A valine on a helix, with an arginine two turns along, marks this site on a STAS/SEC14 domain-containing protein from Actinomycetes. The binder is a 90-residue minibinder. Nothing here comes from measurement: all structures and effects on binding are predictions.

Target sequence, possibly one domain of the protein: MAEFVDWADWPLLEVRTGDLSAHEARTVVAQALRQALDRGEPFAAVVEIPQVPVRRPRMRGTVEHVRLVKELRPGLAERCRGLVVVMPAHALHDNTKTIRAGAKIWGCPTFAVDDLARARAWARDQLSASASVPPRAASRRIHG

Starting binder: SMEKKLLRRFVKRIVKILERKNYKVEKIKEEEDDNGILVAHNLIFKETGDPSRLTVVLDLLKKTIEVFLFDYEGNEIYYEYSIKKLLEQE

Predicted complex (target, then binder):
Amino acid sequence: MAEFVDWADWPLLEVRTGDLSAHEARTVVAQALRQALDRGEPFAAVVEIPQVPVRRPRMRGTVEHVRLVKELRPGLAERCRGLVVVMPAHALHDNTKTIRAGAKIWGCPTFAVDDLARARAWARDQLSASASVPPRAASRRIHG
Amino acid sequence: SMEKKLLRRFVKRIVKILERKNYKVEKIKEEEDDNGILVAHNLIFKETGDPSRLTVVLDLLKKTIEVFLFDYEGNEIYYEYSIKKLLEQE
Repeated sequence: MAEFVDWADWPLLEVRTGDLSAHEARTVVAQALRQALDRGEPFAAVVEIPQVPVRRPRMRGTVEHVRLVKELRPGLAERCRGLVVVMPAHALHDNTKTIRAGAKIWGCPTFAVDDLARARAWARDQLSASASVPPRAASRRIHG
Repeated sequence: SMEKKLLRRFVKRIVKILERKNYKVEKIKEEEDDNGILVAHNLIFKETGDPSRLTVVLDLLKKTIEVFLFDYEGNEIYYEYSIKKLLEQE
């Protein structure tokens, strides 16, 4: 578990499950997101999904997926500033409808990309954008 | 509750539509907790035997009925319906 979850750049969370089965990845991602939510502060997450191509998945795990959405969404809506999934280019194409629905499904801003560096950059931008909301205060420019 | 009865009618309506479209529909699971109800079904397209999964969720926090359809190619198709709007249509 610790091998796949990287907290070093918190509040940017990285979950690297590219070498895992779909079932193992779901377990690792679920546990990482639960732990992130337990920390109680805003964060962003980069999730690398399994690289083994399963173009037509079995119906196994679909109920578990919906349970996870139902469980995590309230917390993610409140504390996750961005959730980005790293997947191969062909998976981006094959999952267009799911990707478009991501924010409604998870309750927070979502993105999908085929490049880890771009995913990290997007996630950091989401953290910076939410942190830069200024307090309501009048300010004036004053010159010397 | 009123929301639970609405979910039951909604699911019954979707199942009837799917049966008319030549699907065999079998409920496989129903789960209830403080935040809502999840109802899952196996779907089999009768002409091909292709499997898919329909999961309908009553979400009391979001005040929605949600439809997660996992088709035979692995696509997740999501629809969201406001409980308030659904009740106004009755």

The binder's Leu38, Thr55, Phe68 and Phe70 gather around that valine, target Val66, while its Asp59 and Glu66 form salt bridges with the arginine, target Arg73. Every mutation is made in the best binder so far, called the parent.

## Mutant 1

If we introduce Phe70Thr, should we expect the binder to improve?

Result: No, expect a decline. In strand 4, Phe70 rests against target Thr62, His65 and Val66. Threonine only grazes Thr62, and the pose shifts. It is probably too small to cover this helix face.

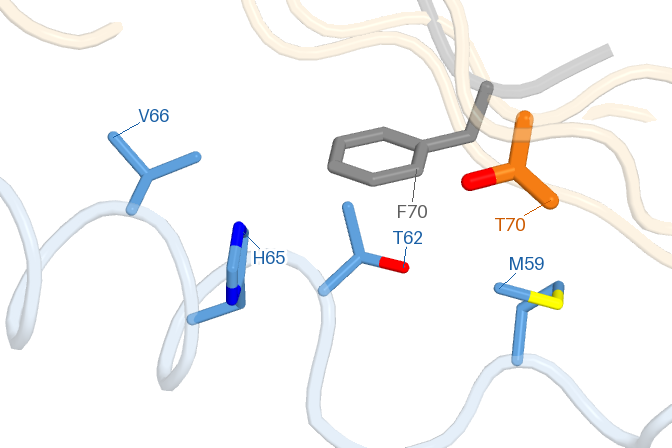
Phe70Thr near target Met59, Thr62, His65 and Val66, with the old side chain gray, the new one orange and target residues blue. Dashes in these pictures mark polar contacts in a single prediction; the discussion ignores those that don't recur across predictions.

## Mutant 2

How does Leu6Ile with Ser52Gly look for binding?

Result: Very poor; predicted binding deteriorates sharply. Binder position 6, in helix 1, makes no lasting target contact, and position 52, in strand 3, brushes target Met59 before and after. The pose shifts, but these contacts do not explain the loss.

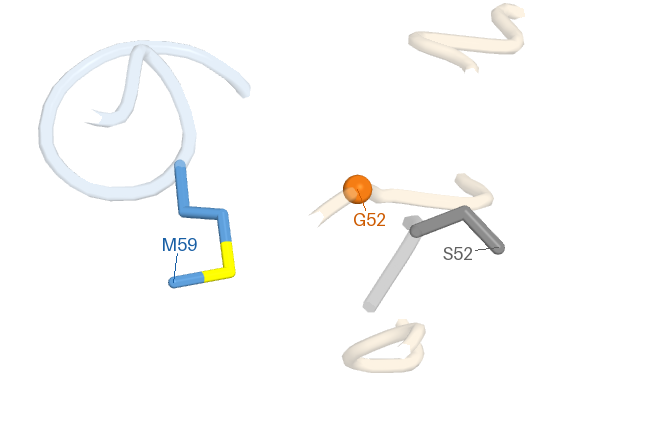
Ser52Gly beside target Met59.

## Mutant 3

What do Asp33Pro and Glu73Met do to binding?

Result: They greatly weaken predicted binding. Binder position 33 has no stable target contact either way, loop position 73 loses a faint touch on target Arg55, and the binder moves. Proline, lacking a backbone NH, may disturb strand 1, though its effect is not isolated.

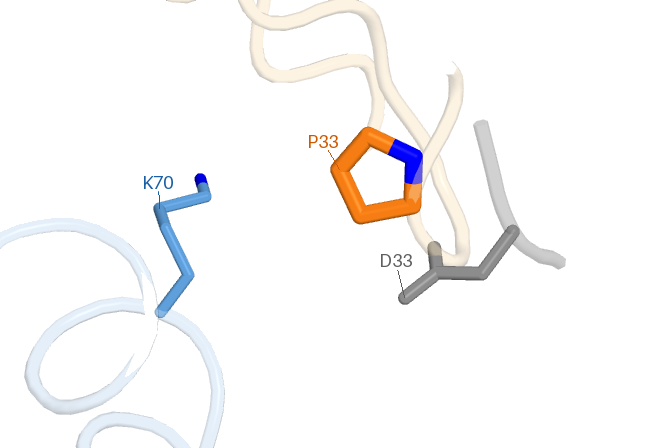
Asp33Pro with target Lys70.

## Mutant 4

Should we expect Gly36Trp and Glu66Gly to improve the binder?

Result: No, expect a steep decline. Glycine removes strand 4's salt bridge to target Arg73, while tryptophan adds bulk at a strand 2 position that has no steady contact in the parent. The binder can no longer be placed reliably, and either mutation could be responsible.

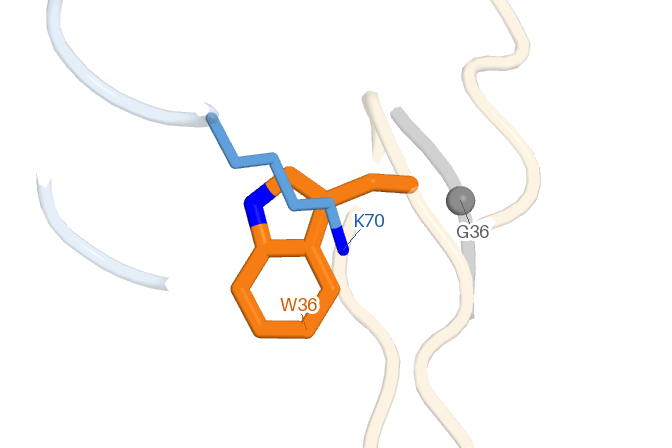
Gly36Trp laid onto the parent's pose, with target Lys70.

## Mutant 5

How do Asn75Asp and Glu76Ile look for binding?

Result: Promising; predicted binding improves, and this becomes the parent. In strand 5, Asn75 only skims target Asp94. Asp75 settles against target Asn95 and Lys97, hydrogen bonding to the backbone of Thr96, Lys97 and Thr98 and to the Thr98 side chain. Ile76 gives up glutamate's hydrogen bond to target His65 but keeps the Thr98 contacts.

As the pose shifts, binder Phe68 reaches target Ile105 and binder Asp71 pairs with target Lys97. A carboxylate suits exposed backbone NH groups, which may explain the gain, although the two mutations are not separated.

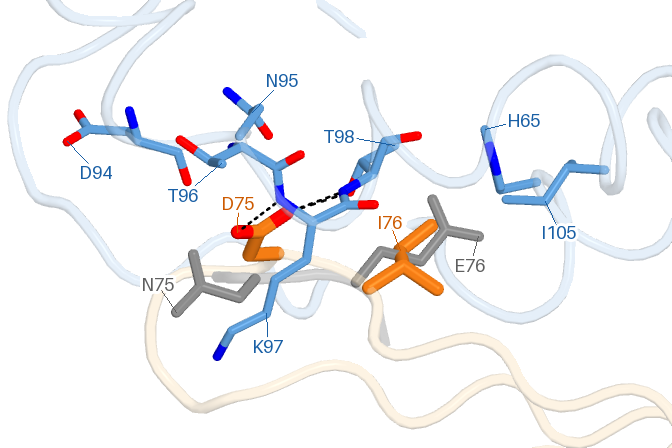
Asn75Asp and Glu76Ile with target His65, Asp94 through Thr98, and Ile105.

## Mutant 6

What does Ile77Ser do to binding?

Result: It strengthens predicted binding and is carried forward. Ile77, in strand 5, leans on target Lys97, which serine scarcely reaches. Binder Asp71 loses its bridge to Lys97, binder Lys62 loses its hydrogen bond to the target Lys104 backbone, and binder Glu73 nears the like-charged target Asp94. These changes do not account for the gain.

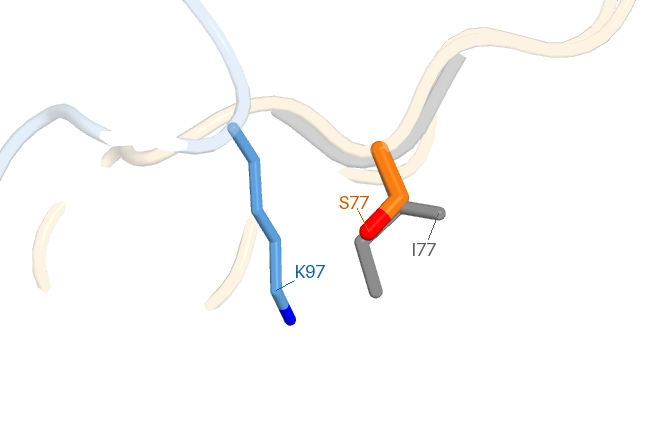
Ile77Ser beside target Lys97.

## Mutant 7

If we introduce Asp59Pro and Phe70Val, should the binder improve?

Result: No, expect a large decline. The binder gives up a salt bridge to target Arg73 and the ring covering target Thr62, His65 and Val66, and its placement becomes uncertain. The lost ring echoes mutant 1, but proline may also distort strand 3.

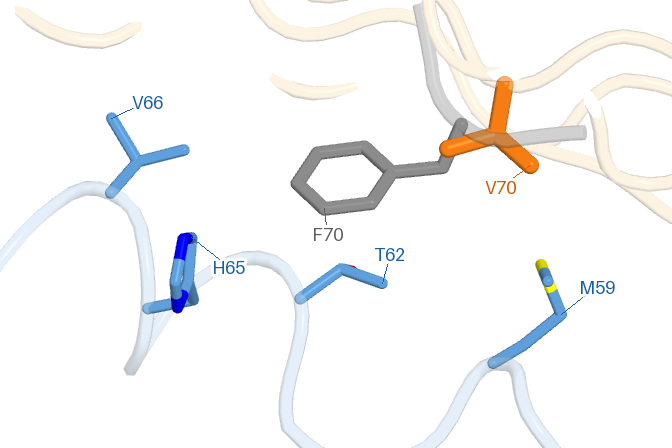
Phe70Val laid onto the parent's pose, with target Met59, Thr62, His65 and Val66.

## Mutant 8

How does Asp33Ser with Asp59Glu look for binding?

Result: Unremarkable, with predicted binding about level, so the parent stays. Ser33 drops a glancing contact with target Lys70, and the longer Glu59 bridges to Lys70 instead of target Arg73. This acid seems able to use either basic partner.

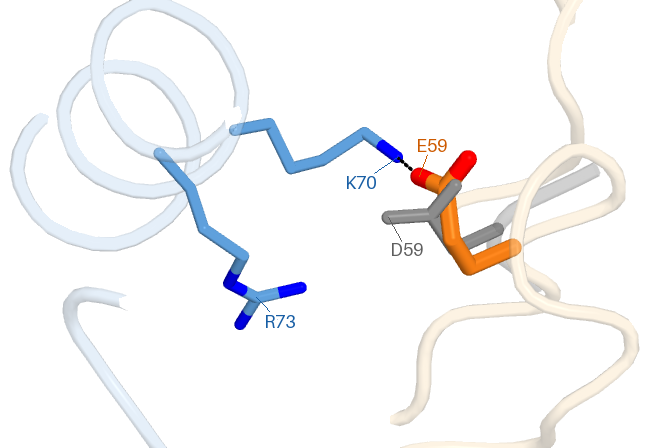
Asp59Glu with target Lys70 and Arg73.

## Mutant 9

What do Arg53Gln and Glu73Lys do to binding?

Result: Nothing notable; predicted binding holds steady, and neither is kept. In strand 3, Gln53 retains arginine's hydrogen bond and packing with target Thr62 but lets go of target Met59. Lys73 turns a like-charge approach to target Asp94 into a salt bridge. Loss and gain may cancel.

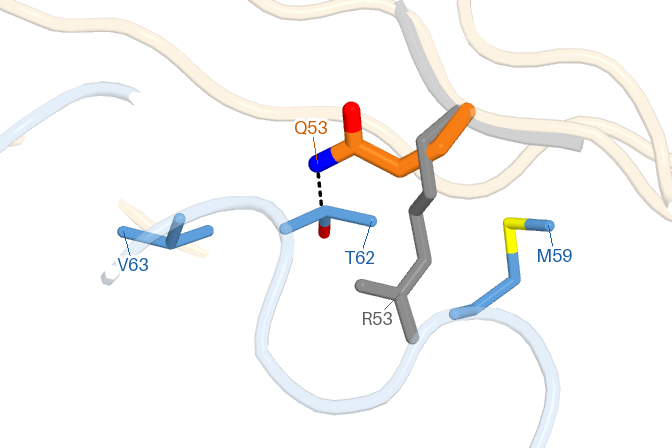
Arg53Gln with target Met59, Thr62 and Val63.

## Mutant 10

Should we expect an improvement from Phe68Asn?

Result: No, expect a severe decline. From strand 4, Phe68 spans target Val66 and Ile105, on separate helices. With asparagine, no dependable pose emerges. A small polar amide is presumably a poor match for this hydrophobic patch.

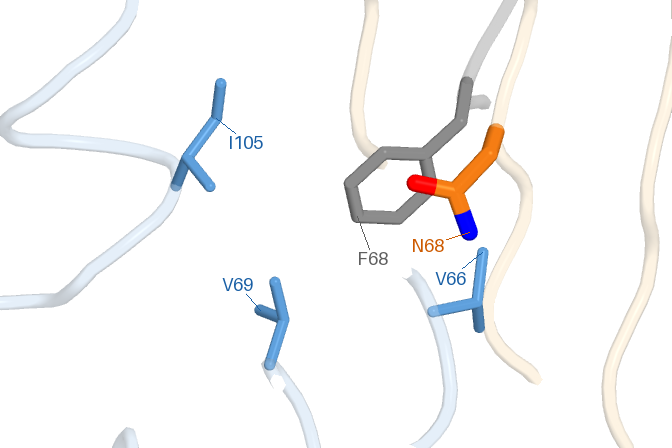
Phe68Asn with target Val66, Val69 and Ile105.

## Mutant 11

How does Glu66Asp look for binding?

Result: Very poor; predicted binding falls steeply. Binder Glu66 pairs with target Arg73, whereas the aspartate version cannot be positioned with confidence. Aspartate keeps the charge but is one methylene shorter, suggesting that reach matters here.

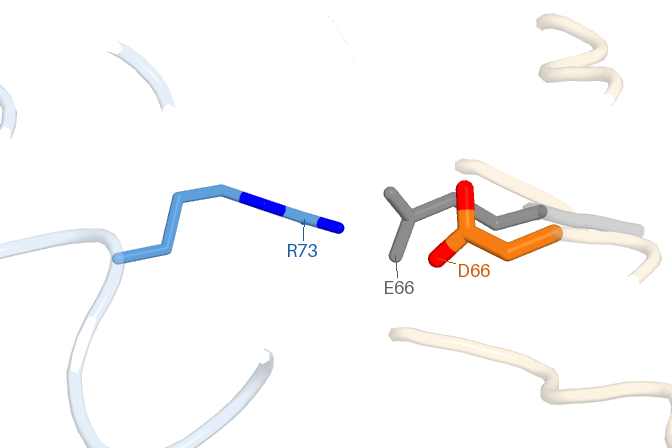
Glu66Asp with target Arg73.

## Mutant 12

What do Asp71Glu and Glu73Lys do to binding?

Result: They weaken predicted binding drastically. In the parent, strand 4's Asp71 grazes target Met59 and Glu73 lies near target Asp94; the mutant has no reliable pose. Since mutant 9 tolerates Glu73Lys, suspicion falls on Asp71Glu, though so faint a contact offers no explanation.

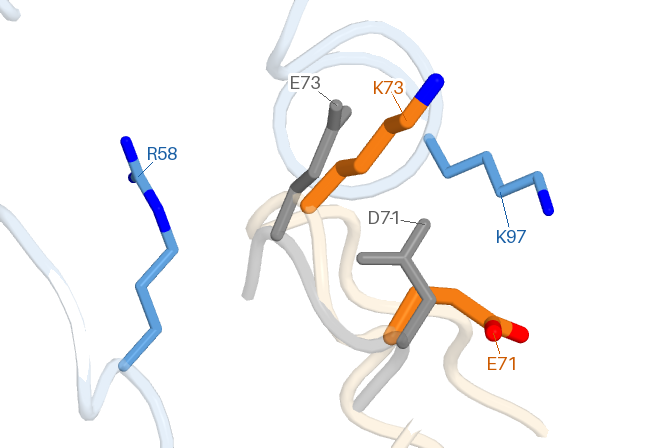
Asp71Glu and Glu73Lys laid onto the parent's pose, with target Arg58 and Lys97.

## Mutant 13

If we introduce Thr55Val and Glu73Arg, should the binder improve?

Result: Yes, improvement is expected, and both join the parent. Val55, in strand 3, keeps threonine's contact with target Val66, with a methyl replacing the hydroxyl. Binder Arg73 lightly touches target Arg58, His93 and Asp94, ending the acid-to-acid approach. Binder Phe70 also gains target Met59, and binder Asp75 gains Asp94. Better hydrophobic matching, relieved repulsion or both could contribute.

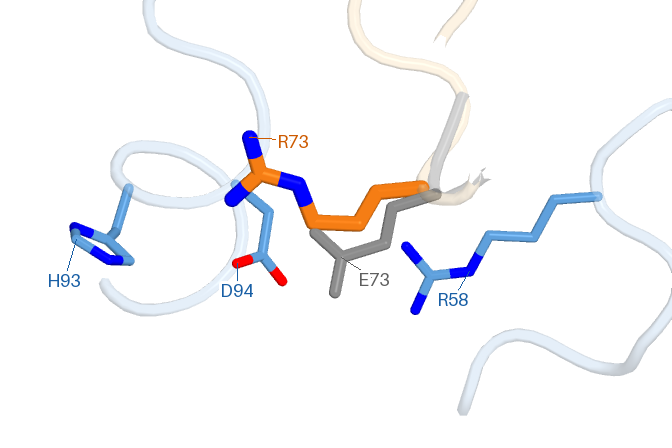
Glu73Arg with target Arg58, His93 and Asp94.

## Mutant 14

How do Arg73Lys and Asp75Glu look for binding?

Result: Poor; predicted binding deteriorates. Lys73 brushes only target Arg58. Glu75 still bonds to the backbone of target Thr96 and Lys97 but loses Asp94 and Thr98. Binder Phe70 leaves target Met59, and binder Ile76 loses its bond to the Thr98 backbone. The longer acid probably fits less neatly.

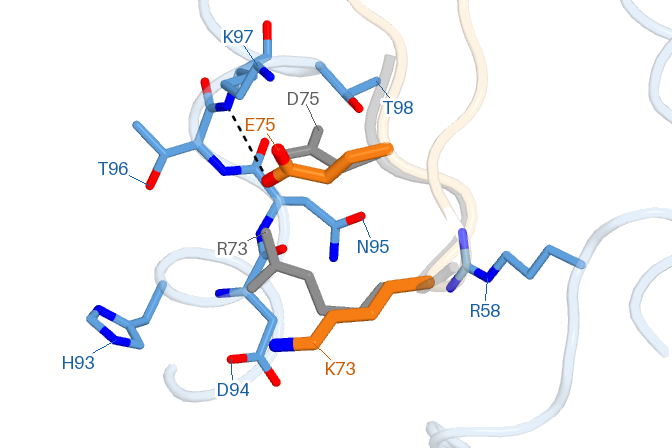
Asp75Glu and Arg73Lys with target Arg58 and His93 through Thr98.

## Mutant 15

What do Arg73Lys and Asp75Gln do to binding?

Result: They weaken predicted binding. Lys73 just reaches target Pro57. Gln75 contacts target Asn95 and bonds to the Asp94 backbone, abandoning Thr96 through Thr98. Binder Phe70 and Ile76 suffer the same losses as in mutant 14. A longer, neutral amide seems a poor substitute for aspartate.

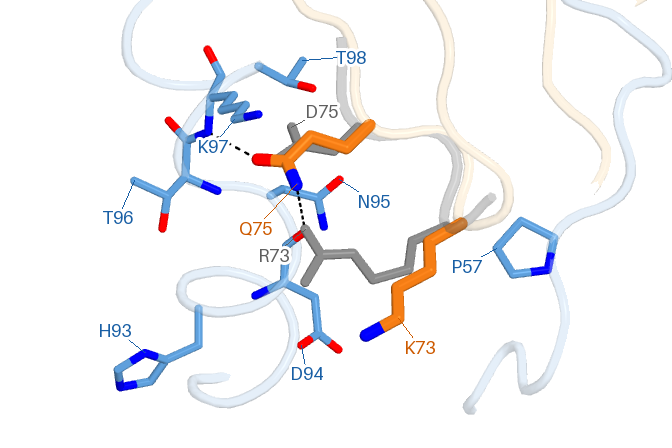
Asp75Gln and Arg73Lys with target Pro57 and His93 through Thr98.

## Mutant 16

Should we expect Asn35Asp and Phe68Trp to improve the binder?

Result: No, expect no meaningful change; the parent stays. Loop residue Asp35 gains a faint touch on target Lys70. Trp68 keeps target Val66 and Ile105 and adds Val69. However, binder Phe70 loses target Met59 and His65, and binder Ile76 its bond to the target Thr98 backbone, perhaps offsetting the larger ring.

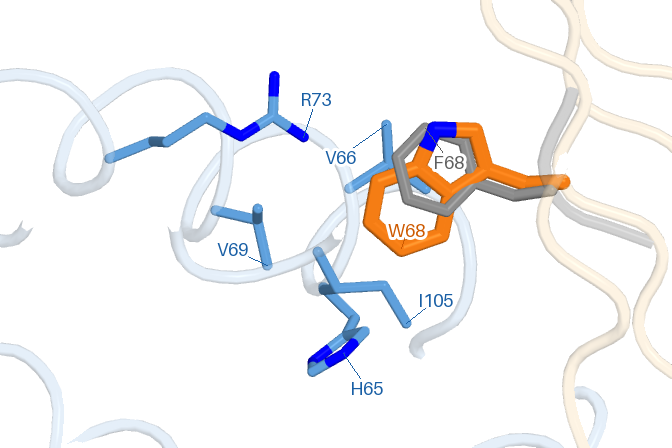
Phe68Trp with target His65, Val66, Val69, Arg73 and Ile105.

## Mutant 17

How do Ser52Lys and Arg73Lys look for binding?

Result: Unremarkable; predicted binding is about unchanged, and neither is kept. Lys52, like serine, skims target Met59, while Lys73 replaces arginine's light contacts with a salt bridge to target Asp94. The binder's Phe70 and Ile76 losses from mutants 14 and 15 recur, which points to position 75 as the likelier cause of those declines.

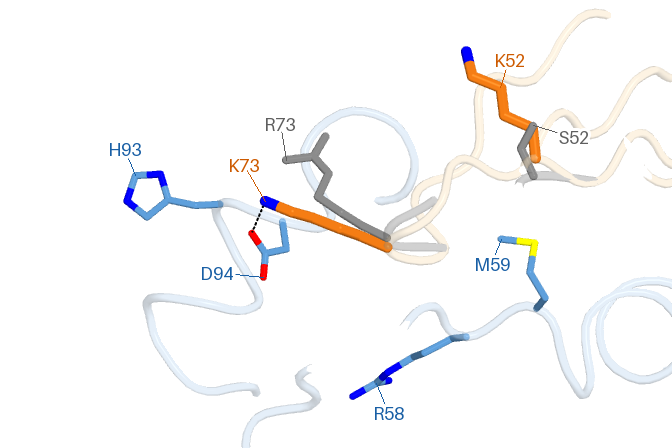
Arg73Lys and Ser52Lys with target Arg58, Met59, His93 and Asp94.

## Mutant 18

What do Lys62Arg and Arg73Lys do to binding?

Result: Nothing notable; predicted binding holds steady, and the parent stands. Binder loop residue 62 now presses against target Arg73 but remains like-charged. Lys73 again bridges to target Asp94, while binder Phe68 and Phe70 lose target Ile105 and Met59, respectively. The changes may balance out.

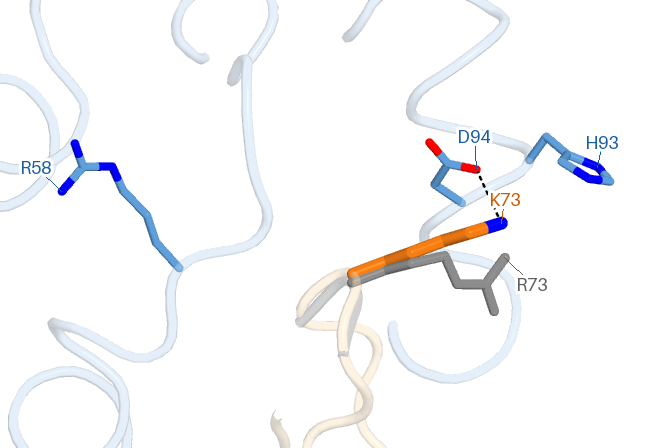
Arg73Lys with target Arg58, His93 and Asp94.

## What does this target want?

The best design is mutant 13, predicted to be far better than the start. It carries Thr55Val, Glu73Arg, Asn75Asp, Glu76Ile and Ile77Ser.

Final binder: SMEKKLLRRFVKRIVKILERKNYKVEKIKEEEDDNGILVAHNLIFKETGDPSRLVVVLDLLKKTIEVFLFDYRGDISYYEYSIKKLLEQE

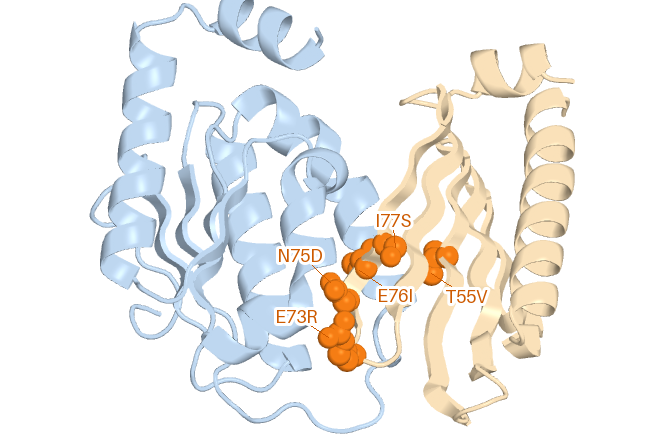
The final complex, with the target pale blue, the binder pale orange and side chains that differ from the start as orange spheres.

The predictions favor a hydrophobic cover over target Val66, built from binder Leu38, Val55 and aromatic rings at 68 and 70. Position 68, which also reaches target Ile105, accepts phenylalanine or tryptophan. They also favor acids of particular lengths: glutamate at binder position 66 for target Arg73, and aspartate at 75 for the target backbone from Thr96 to Thr98.

Serine is preferred to isoleucine at binder position 77, and arginine or lysine appears to serve at 73, near target Asp94. The predictions argue against shrinking either ring or changing the length of either acid. They also suggest caution over proline or glycine in the strands and glutamate at binder position 71, although that evidence comes only from paired mutations.